# Fitting an antibody to a YukD family protein

The starting design is an antibody Fv that sits against its target, a YukD family type VII secretion protein from Gemella, mainly through its heavy chain (HC), with a little help from its light chain (LC). Every structure and outcome here is computed rather than measured.

Target sequence: MNTEYIDISLDFRKYIDKVVDIRVPNNMTVKELLKIIVESYGLPLEIKNPSIRVENFNVMLTGFSFLYSSQYVRNGSLLVVEKL

Starting design: VH: QVQLVESGGGVVRPGRSLRLSCAASGFKLSYFIMNWVRQAPGKGLEWVAYIEFDGKTKYYRDSVKGRFTISRDDSKNTLYLQMNSLRTEDTAVYYCARDLDLSPRYPKGQGVFLVWGLGTTVTVSS VL: DIVMTQSPLSLSVTPGEPASISCRSSQSLVNSKGFNLLDWYLQKPGHSPQLLIYLVSNRFSGVPDRFSGSGSGTEYTLKISRVEAEDVGVYYCMQNLQTSVTFGQGTKLEIK

Backbone model:
């Protein structure tokens, strides 16, 4: 497995009016990614049992999923936060 | 609590060496690009060095290239700066900084410095 | 290296009054995608620097809306609409066009 940076967007609009653009290495889990964003931006959100949906493909990833585990998570992906 | 703590500063004569450490807690260092930034007494901020999370891609300001080496040990969650052939102009407070690209609009490389250490003082004097 | 020049280098302001800090770069900070790669940091007395504004005009999370940034090309401005006591410190602009980022000299803001 090759670690690489990806440029992605996280859509939190189900919970707060914010879409976050971020460049991260793909070797983290969805839960880790969401925690990093909440911490880095100081968002008033609690991460419990999260899931995201890759927009335009309707592919769901749970908090345990590594970003690299889905071919649909790549540069330009919009990841919609479905559950926290 | 996310924190960076530098150590290893001190007073040394020109031509000597020091090794700075930056211990990270509350996050995995392996997810981040890391930087060293320094501030001479009464002066502004000056970027020193950059390292990608693979530990191989490194960049340095021209004035320290060949003398300073940035490195990381992700198993110890620690960033390092080896400073050789120290000069009086290297006198500064040295900060480590966690780099994060808040927008894919930046060129490949650095983002912004959101998490800074407390700083460690290096004084190079005769 | 891209030289960043701030003015003024020192600024003394009565609380409640506005402040304006300018930053000029020795070359354009516009990248190939048309973005201006200029950020602002604040270093409060006795503290490490903190991000204030990124990409010219985006306030970082928790930054009060009395702070605003503007500019393009080689000229940029940070404005504080009503200065408060907590705004005391040294303000730095930083170019992020090159991997070798550079800061302005800093502008020290004090309360009269």
């Amino acid at each position: 497995m090759n670690t690489e940076y990806i440029d992605i967007s996280l859509d939190f609009r189900k919970y707060i009016d914010k879409v976050v653009d971020i460049r991260v290495p793909n070797n983290m889990t969805v839960k880790e990614l969401l925690k990093i964003i909440v911490e880095s931006y100081g968002l008033p959100l609690e991460i419990k049992n999260p899931s995201i949906r890759v927009e335009n493909f309707n592919v769901m990833l749970t908090g345990f999923s590594f970003l690299y585990s889905s071919q649909y998570v790549r540069n330009g992906s919009l990841l919609v936060v479905e559950k926290l | 609590q996310v924190q960076l703590v530098e150590s290893g500063g001190g007073v040394v004569r020109p031509g000597r060496s020091l090794r700075l450490s930056c211990a990270a807690s509350g996050f995995k260092l392996s997810y981040f690009i890391m930087n060293w930034v320094r501030q001479a007494p009464g002066k502004g901020l000056e970027w020193v060095a950059y390292i990608e999370f693979d530990g191989k891609t490194k960049y340095y300001r021209d004035s320290v290239k060949g003398r300073f080496t940035i490195s990381r040990d992700d198993s110890k969650n620690t960033l390092y700066l080896q400073m050789n052939s120290l000069r009086t102009e290297d006198t500064a407070v040295y900060y480590c900084a966690r780099d994060l690209d808040l927008s894919p609009r930046y060129p490949k490389g650095q983002g912004v410095f959101l998490v800074w250490g407390l700083g460690t003082t290096v004084t190079v004097s005769s | 290296d891209i030289v960043m020049t701030q003015s003024p280098l020192s600024l003394s302001v009565t609380p409640g009054e506005p402040a304006s800090i300018s930053c000029r770069s020795s070359q354009s900070l516009v990248n190939s995608k048309g973005f201006n790669l200029l950020d602002w940091y604040l270093q409060k007395p006795g503290h490490s620097p903190q991000l204030l504004i990124y990409l010219v005009s985006n306030r970082f999370s928790g930054v009060p809306d009395r702070f605003s940034g503007s500019g393009s090309g080689t000229e940029y401005t940070l404005k504080i609409s009503r200065v408060e006591a907590e705004d005391v410190g040294v303000y730095y602009c930083m170019q992020n066009l090159q991997t070798s980022v550079t800061f302005g000299q800093g502008t020290k803001l004090e309360i009269k």

Numbering runs sequentially along each chain, with no antibody scheme. HC Lys28, Tyr31 and Phe32 meet the helical surface bearing target Glu32 and Ile36, while HC Phe53 rests on target Tyr5 and Pro25. The third HC loop follows the strand around target Arg23, and LC Phe60 and Ser61 meet target Tyr41. Each trial alters the best design so far, called the template.

## Aromatic contacts of the first two HC loops

Is leucine in place of HC Tyr31, with threonine in place of LC Ser61, an improvement or a regression? A predicted regression. The tyrosine lies against target Asn27, Met28, Glu32 and Ile36 and hydrogen-bonds to that glutamate, while the serine bonds to the backbone of target Tyr41. Leucine may cover the patch less well than a ring, but the variant has no reliable pose, and either replacement could be responsible.

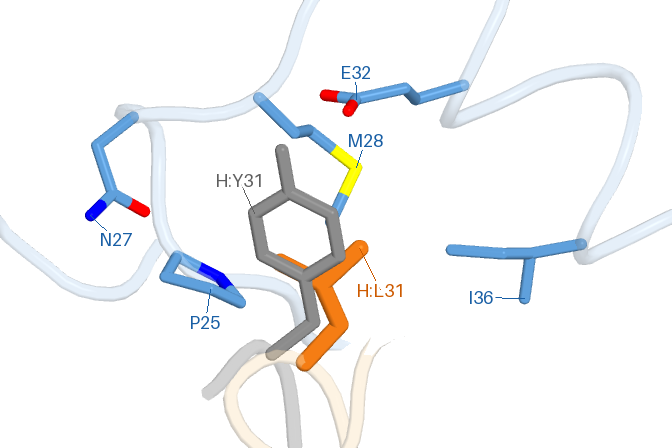
Leucine in place of HC Tyr31 near target Asn27, Met28, Glu32 and Ile36, with the old side chain gray, the new one orange and target residues blue. In every panel, a dashed line is a polar contact in that particular model; the text goes by what most predictions agree on, which may be fewer bonds.

Should we worry about lysine in place of HC Phe53, with tyrosine in place of LC Ser61? Yes, binding is predicted to worsen greatly, and the variant cannot be placed with confidence. Lysine brings a charge where a ring covers target Tyr5 and Pro25, and tyrosine adds bulk beside target Tyr41. Either could be costly.

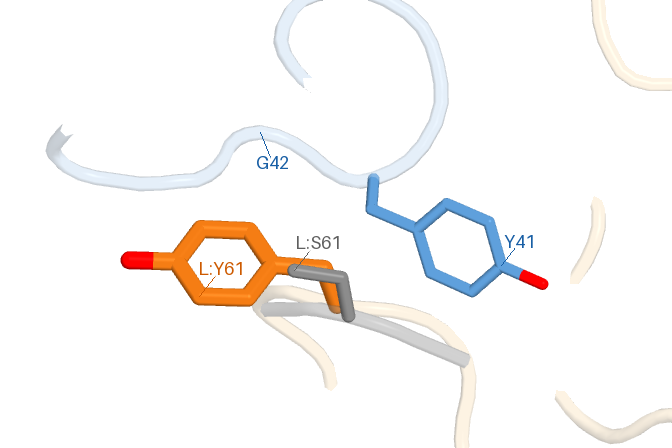
Tyrosine in place of LC Ser61 near target Tyr41 and Gly42, with the variant laid onto the template's pose.

## Charged contacts and the LC edge

Does asparagine in place of HC Arg98, with arginine in place of HC Tyr106, make a better or a worse binder? A far worse one, by prediction. HC Arg98 forms a salt bridge with target Glu39 and a hydrogen bond with target Ser40, which short, neutral asparagine probably cannot match. HC Tyr106 only grazes target Arg23, where another arginine might be repelled. No dependable pose emerges to check either idea.

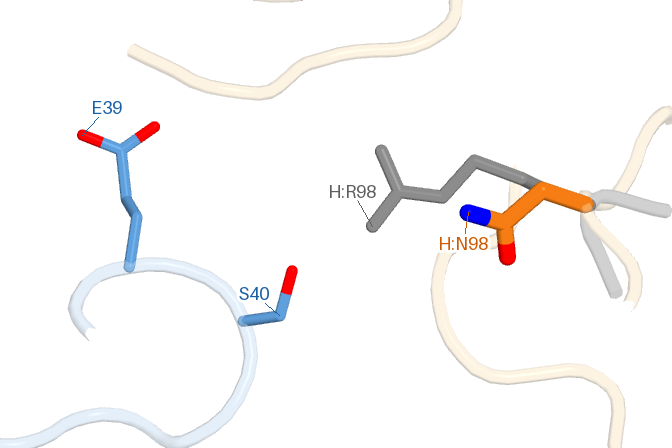
Asparagine in place of HC Arg98 near target Glu39 and Ser40.

Would we miss a better binder by skipping glycine in place of HC Glu52 with phenylalanine in place of HC Asp101? No, predicted binding declines. HC Glu52 hardly reaches target Tyr5, but HC Asp101 holds target Arg23 through packing, a salt bridge and a hydrogen bond between backbones. A bulky ring might disturb that pairing, or glycine might loosen its own loop; the variant's pose is uncertain.

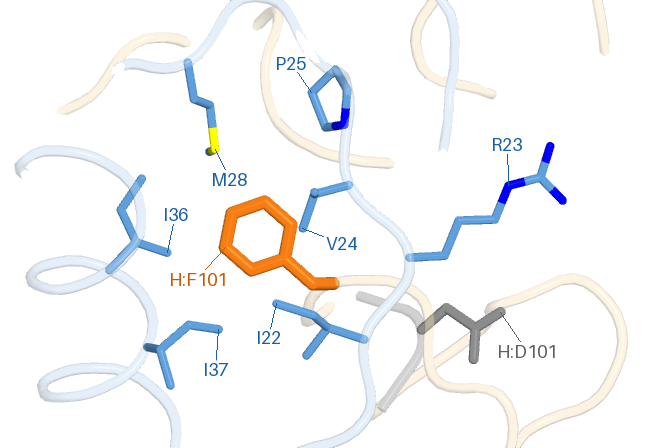
Phenylalanine in place of HC Asp101 near target Ile22, Arg23, Val24 and Pro25.

Is arginine in place of LC Ser61 a step forward or back? Neither; it is predicted to perform on par, so the template stays. Arginine trades the bond to target Tyr41 for packing on target Gly42 and a bond to the backbone of target Leu43. Elsewhere, HC Asp54 and Leu100 gain contacts, while HC Val2 and LC Phe60 lose their packing and HC Asp101 its salt bridge. These shifts may cancel out.

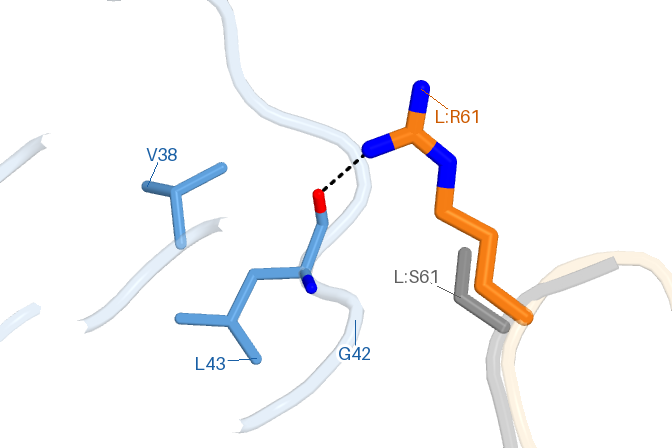
Arginine in place of LC Ser61 near target Val38, Gly42 and Leu43, with the template laid onto the new pose.

## In and around the HC contact surface

Is phenylalanine in place of HC Tyr31, with glycine in place of HC Asp99, cause for concern? No, the pair is expected to enhance binding, and it enters the template. Phenylalanine keeps the same packing partners without the hydrogen bond to target Glu32, so the hydroxyl appears dispensable. HC position 99 has no steady target contact before or after, though glycine could help the loop settle. Neither replacement can claim the gain alone.

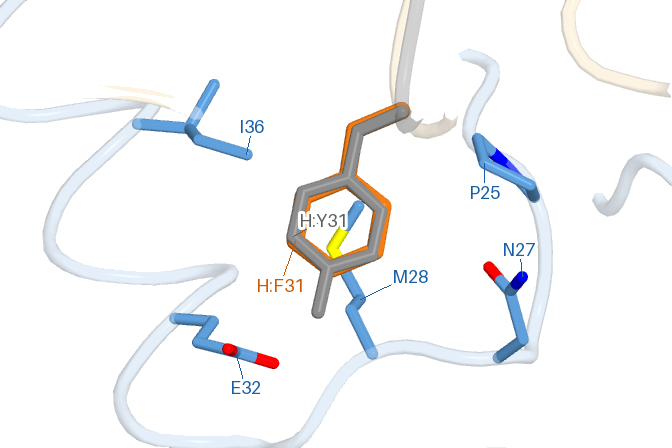
Phenylalanine in place of HC Tyr31 near target Asn27, Met28, Glu32 and Ile36.

How should we assess serine in place of HC Glu52, with isoleucine in place of HC Pro107? As a better predicted binder, and both carry forward. Serine gives up a hydrogen bond that the glutamate makes to target Tyr5 in this template, and isoleucine, like proline, merely brushes target Arg23. The contacts do not explain the gain.

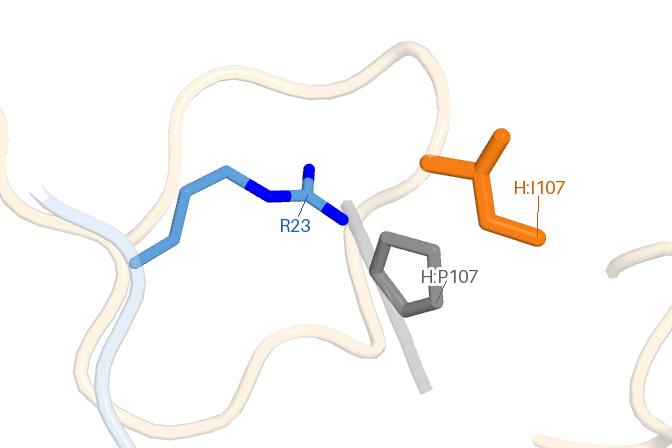
Isoleucine in place of HC Pro107 near target Arg23.

Would dropping tryptophan in place of HC Leu102, with phenylalanine in place of HC Ile107, cost us a better binder? No, modelled binding falls sharply. Leucine packs against target Tyr41 and bonds to it through its own backbone, whereas tryptophan only skims the area and phenylalanine finds no lasting contact. The backbone pairing of HC Asp101 with target Arg23 also disappears, as does the bond from LC Ser61. The added bulk may unseat the loop.

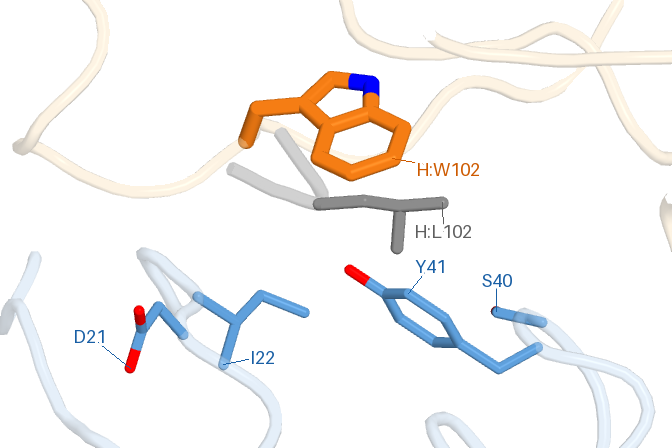
Tryptophan in place of HC Leu102 near target Asp21, Ile22, Ser40 and Tyr41.

Is methionine in place of HC Phe31 an improvement or a regression? A large predicted regression, with no trustworthy pose. Methionine is hydrophobic too, so this lone replacement suggests that the patch around target Met28 and Ile36 prefers a flat, rigid ring. The leucine trial fits that reading.

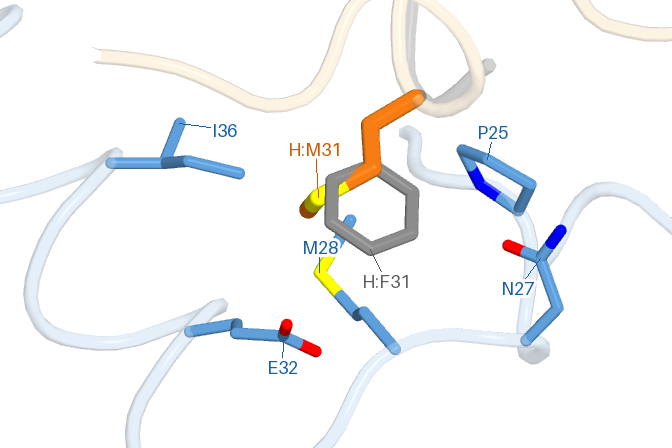
Methionine in place of HC Phe31 near target Met28, Glu32 and Ile36, with the variant laid onto the template's pose.

## The LC loops and the HC rim

Need we worry about tyrosine in place of HC Arg98, with tryptophan in place of LC Phe60? Yes, binding is expected to be much weaker. In this template both original residues only just reach target Ser40, so their contacts explain little. Lost charge or crowding is plausible, but the variant has no settled pose.

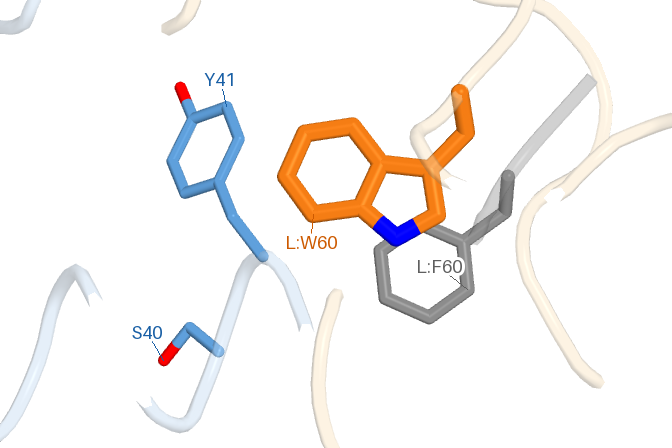
Tryptophan in place of LC Phe60 near target Ser40 and Tyr41.

Does leucine in place of both HC Ser30 and LC Ser61 give a better or a worse binder? A far worse one in the prediction, which yields no convincing pose. HC Ser30 lightly touches target Pro25 and Asn27, and LC Ser61 bonds to the backbone of target Tyr41. Leucine's side chain cannot hydrogen-bond and may be too greasy for either site.

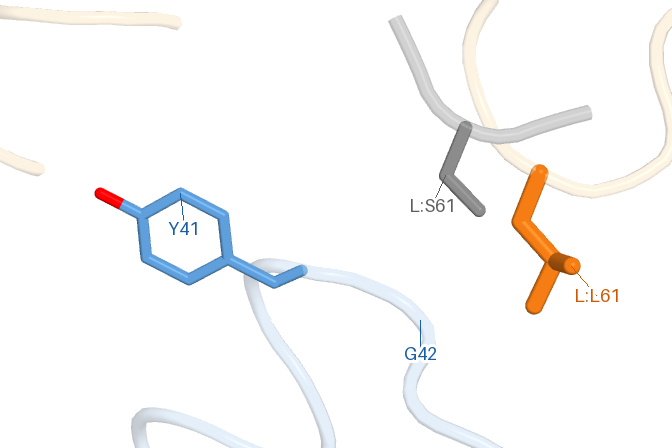
Leucine in place of LC Ser61 near target Tyr41 and Gly42.

Would leaving out proline in place of LC Ser100 mean missing a better binder? No, computed binding drops steeply. Neither residue steadily touches the target, yet HC Asp101 loses its salt bridge and HC Pro104 leaves target Asp7, while HC Arg105 gains contact with target Gly76. Proline restricts the backbone and may reshape neighbouring loops indirectly.

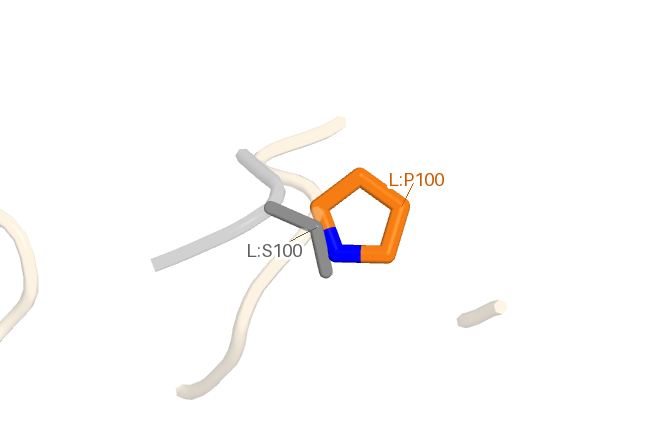
Proline in place of LC Ser100, with the template laid onto the new pose and no target residue close enough to draw.

## Around target Tyr5 and Asn27

Is arginine in place of HC Ser30, with leucine in place of HC Phe53, an advance or a setback? A predicted setback. Arginine gains a hydrogen bond to the backbone of target Asn27. Leucine still meets target Tyr5 and Pro25 but loses the ring's contact with target Thr3, which may outweigh the new bond.

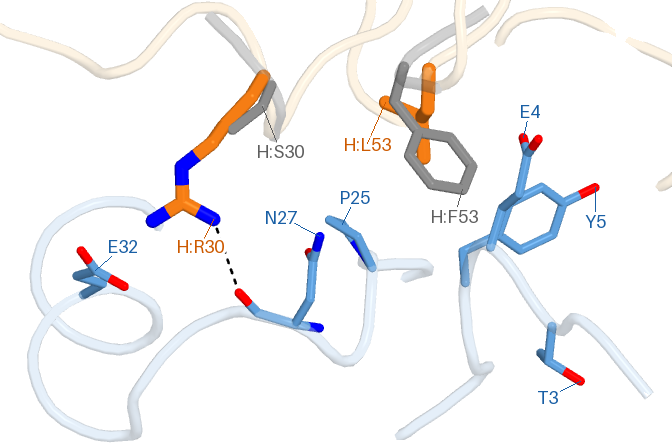
Arginine in place of HC Ser30 and leucine in place of HC Phe53 near target Thr3, Tyr5, Pro25 and Asn27.

Should aspartate in place of HC Ile33 worry us? No, it is predicted to strengthen binding and joins the template. Isoleucine scarcely reaches target Tyr5, whereas aspartate packs against it and forms a hydrogen bond, a natural role for a carboxylate beside a tyrosine. The HC Ser30 backbone also bonds to target Asn27. Together these apparently outweigh losing the HC Asp101 salt bridge.

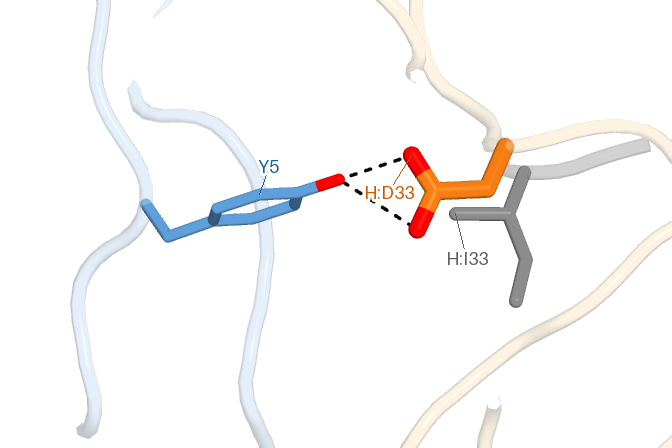
Aspartate in place of HC Ile33 near target Tyr5.

Does threonine in place of HC Ser30, with proline in place of HC Ile107, leave the binder better or worse? Better, by prediction, and both are kept. Threonine retains the backbone bond to target Asn27, and HC position 107 has no stable contact either way. LC Phe60 regains its packing on target Tyr41, suggesting a small adjustment that either replacement could cause.

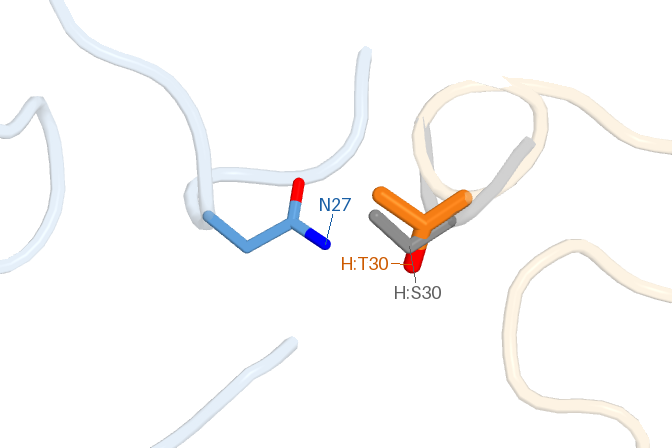
Threonine in place of HC Ser30 near target Asn27.

Would passing over methionine in place of HC Phe53 forfeit a better binder? No, predicted binding is far poorer, and the template stands. The ring spans target Thr3, Glu4, Tyr5 and Pro25, while the variant has no reliable pose. A flexible chain probably cannot supply the same broad surface.

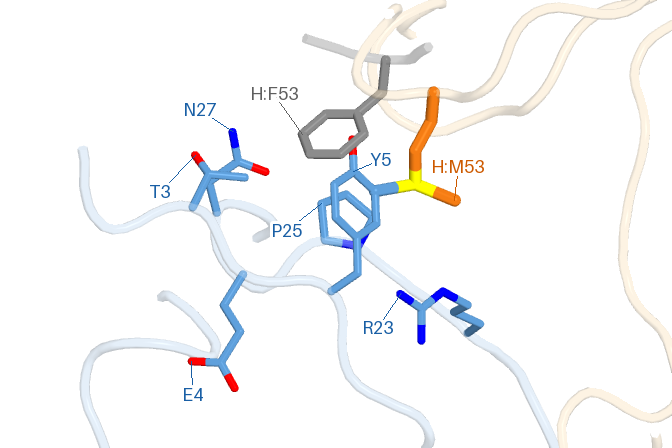
Methionine in place of HC Phe53 near target Thr3, Glu4, Tyr5 and Pro25.

## The whole interface

The best design carries HC Thr30, Phe31, Asp33, Ser52 and Gly99, with HC Pro107 restored and the LC unchanged. It is predicted to bind far better than the start, and its modelled interface is confident.

Final design: VH: QVQLVESGGGVVRPGRSLRLSCAASGFKLTFFDMNWVRQAPGKGLEWVAYISFDGKTKYYRDSVKGRFTISRDDSKNTLYLQMNSLRTEDTAVYYCARGLDLSPRYPKGQGVFLVWGLGTTVTVSS VL: DIVMTQSPLSLSVTPGEPASISCRSSQSLVNSKGFNLLDWYLQKPGHSPQLLIYLVSNRFSGVPDRFSGSGSGTEYTLKISRVEAEDVGVYYCMQNLQTSVTFGQGTKLEIK

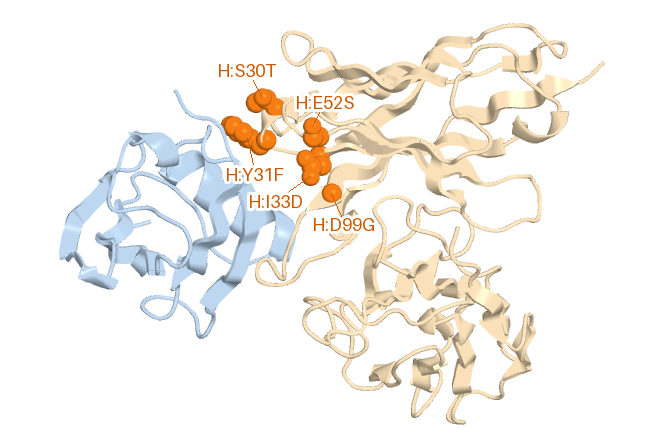
The final complex, with the target pale blue, the binder pale orange and side chains that differ from the start as orange spheres.

The predictions favor aromatic rings at HC positions 31 and 53, covering the patches around target Ile36 and Pro25, and aspartate at HC position 33 facing target Tyr5. They also favor small residues at HC positions 30, 52 and 99, though these come only from paired replacements.

The favored interface keeps positive HC Lys28 and Arg98 opposite target Glu32 and Glu39, and the HC Asp101 backbone paired with target Arg23, flanked by nonpolar HC Leu100 and Pro104. HC Leu102, LC Phe60 and LC Ser61 gather around target Tyr41, with arginine tolerated at LC position 61. The predictions argue against trading either HC ring for a flexible chain, putting proline at LC position 100, or crowding HC positions 102 and 107 together with large aromatics.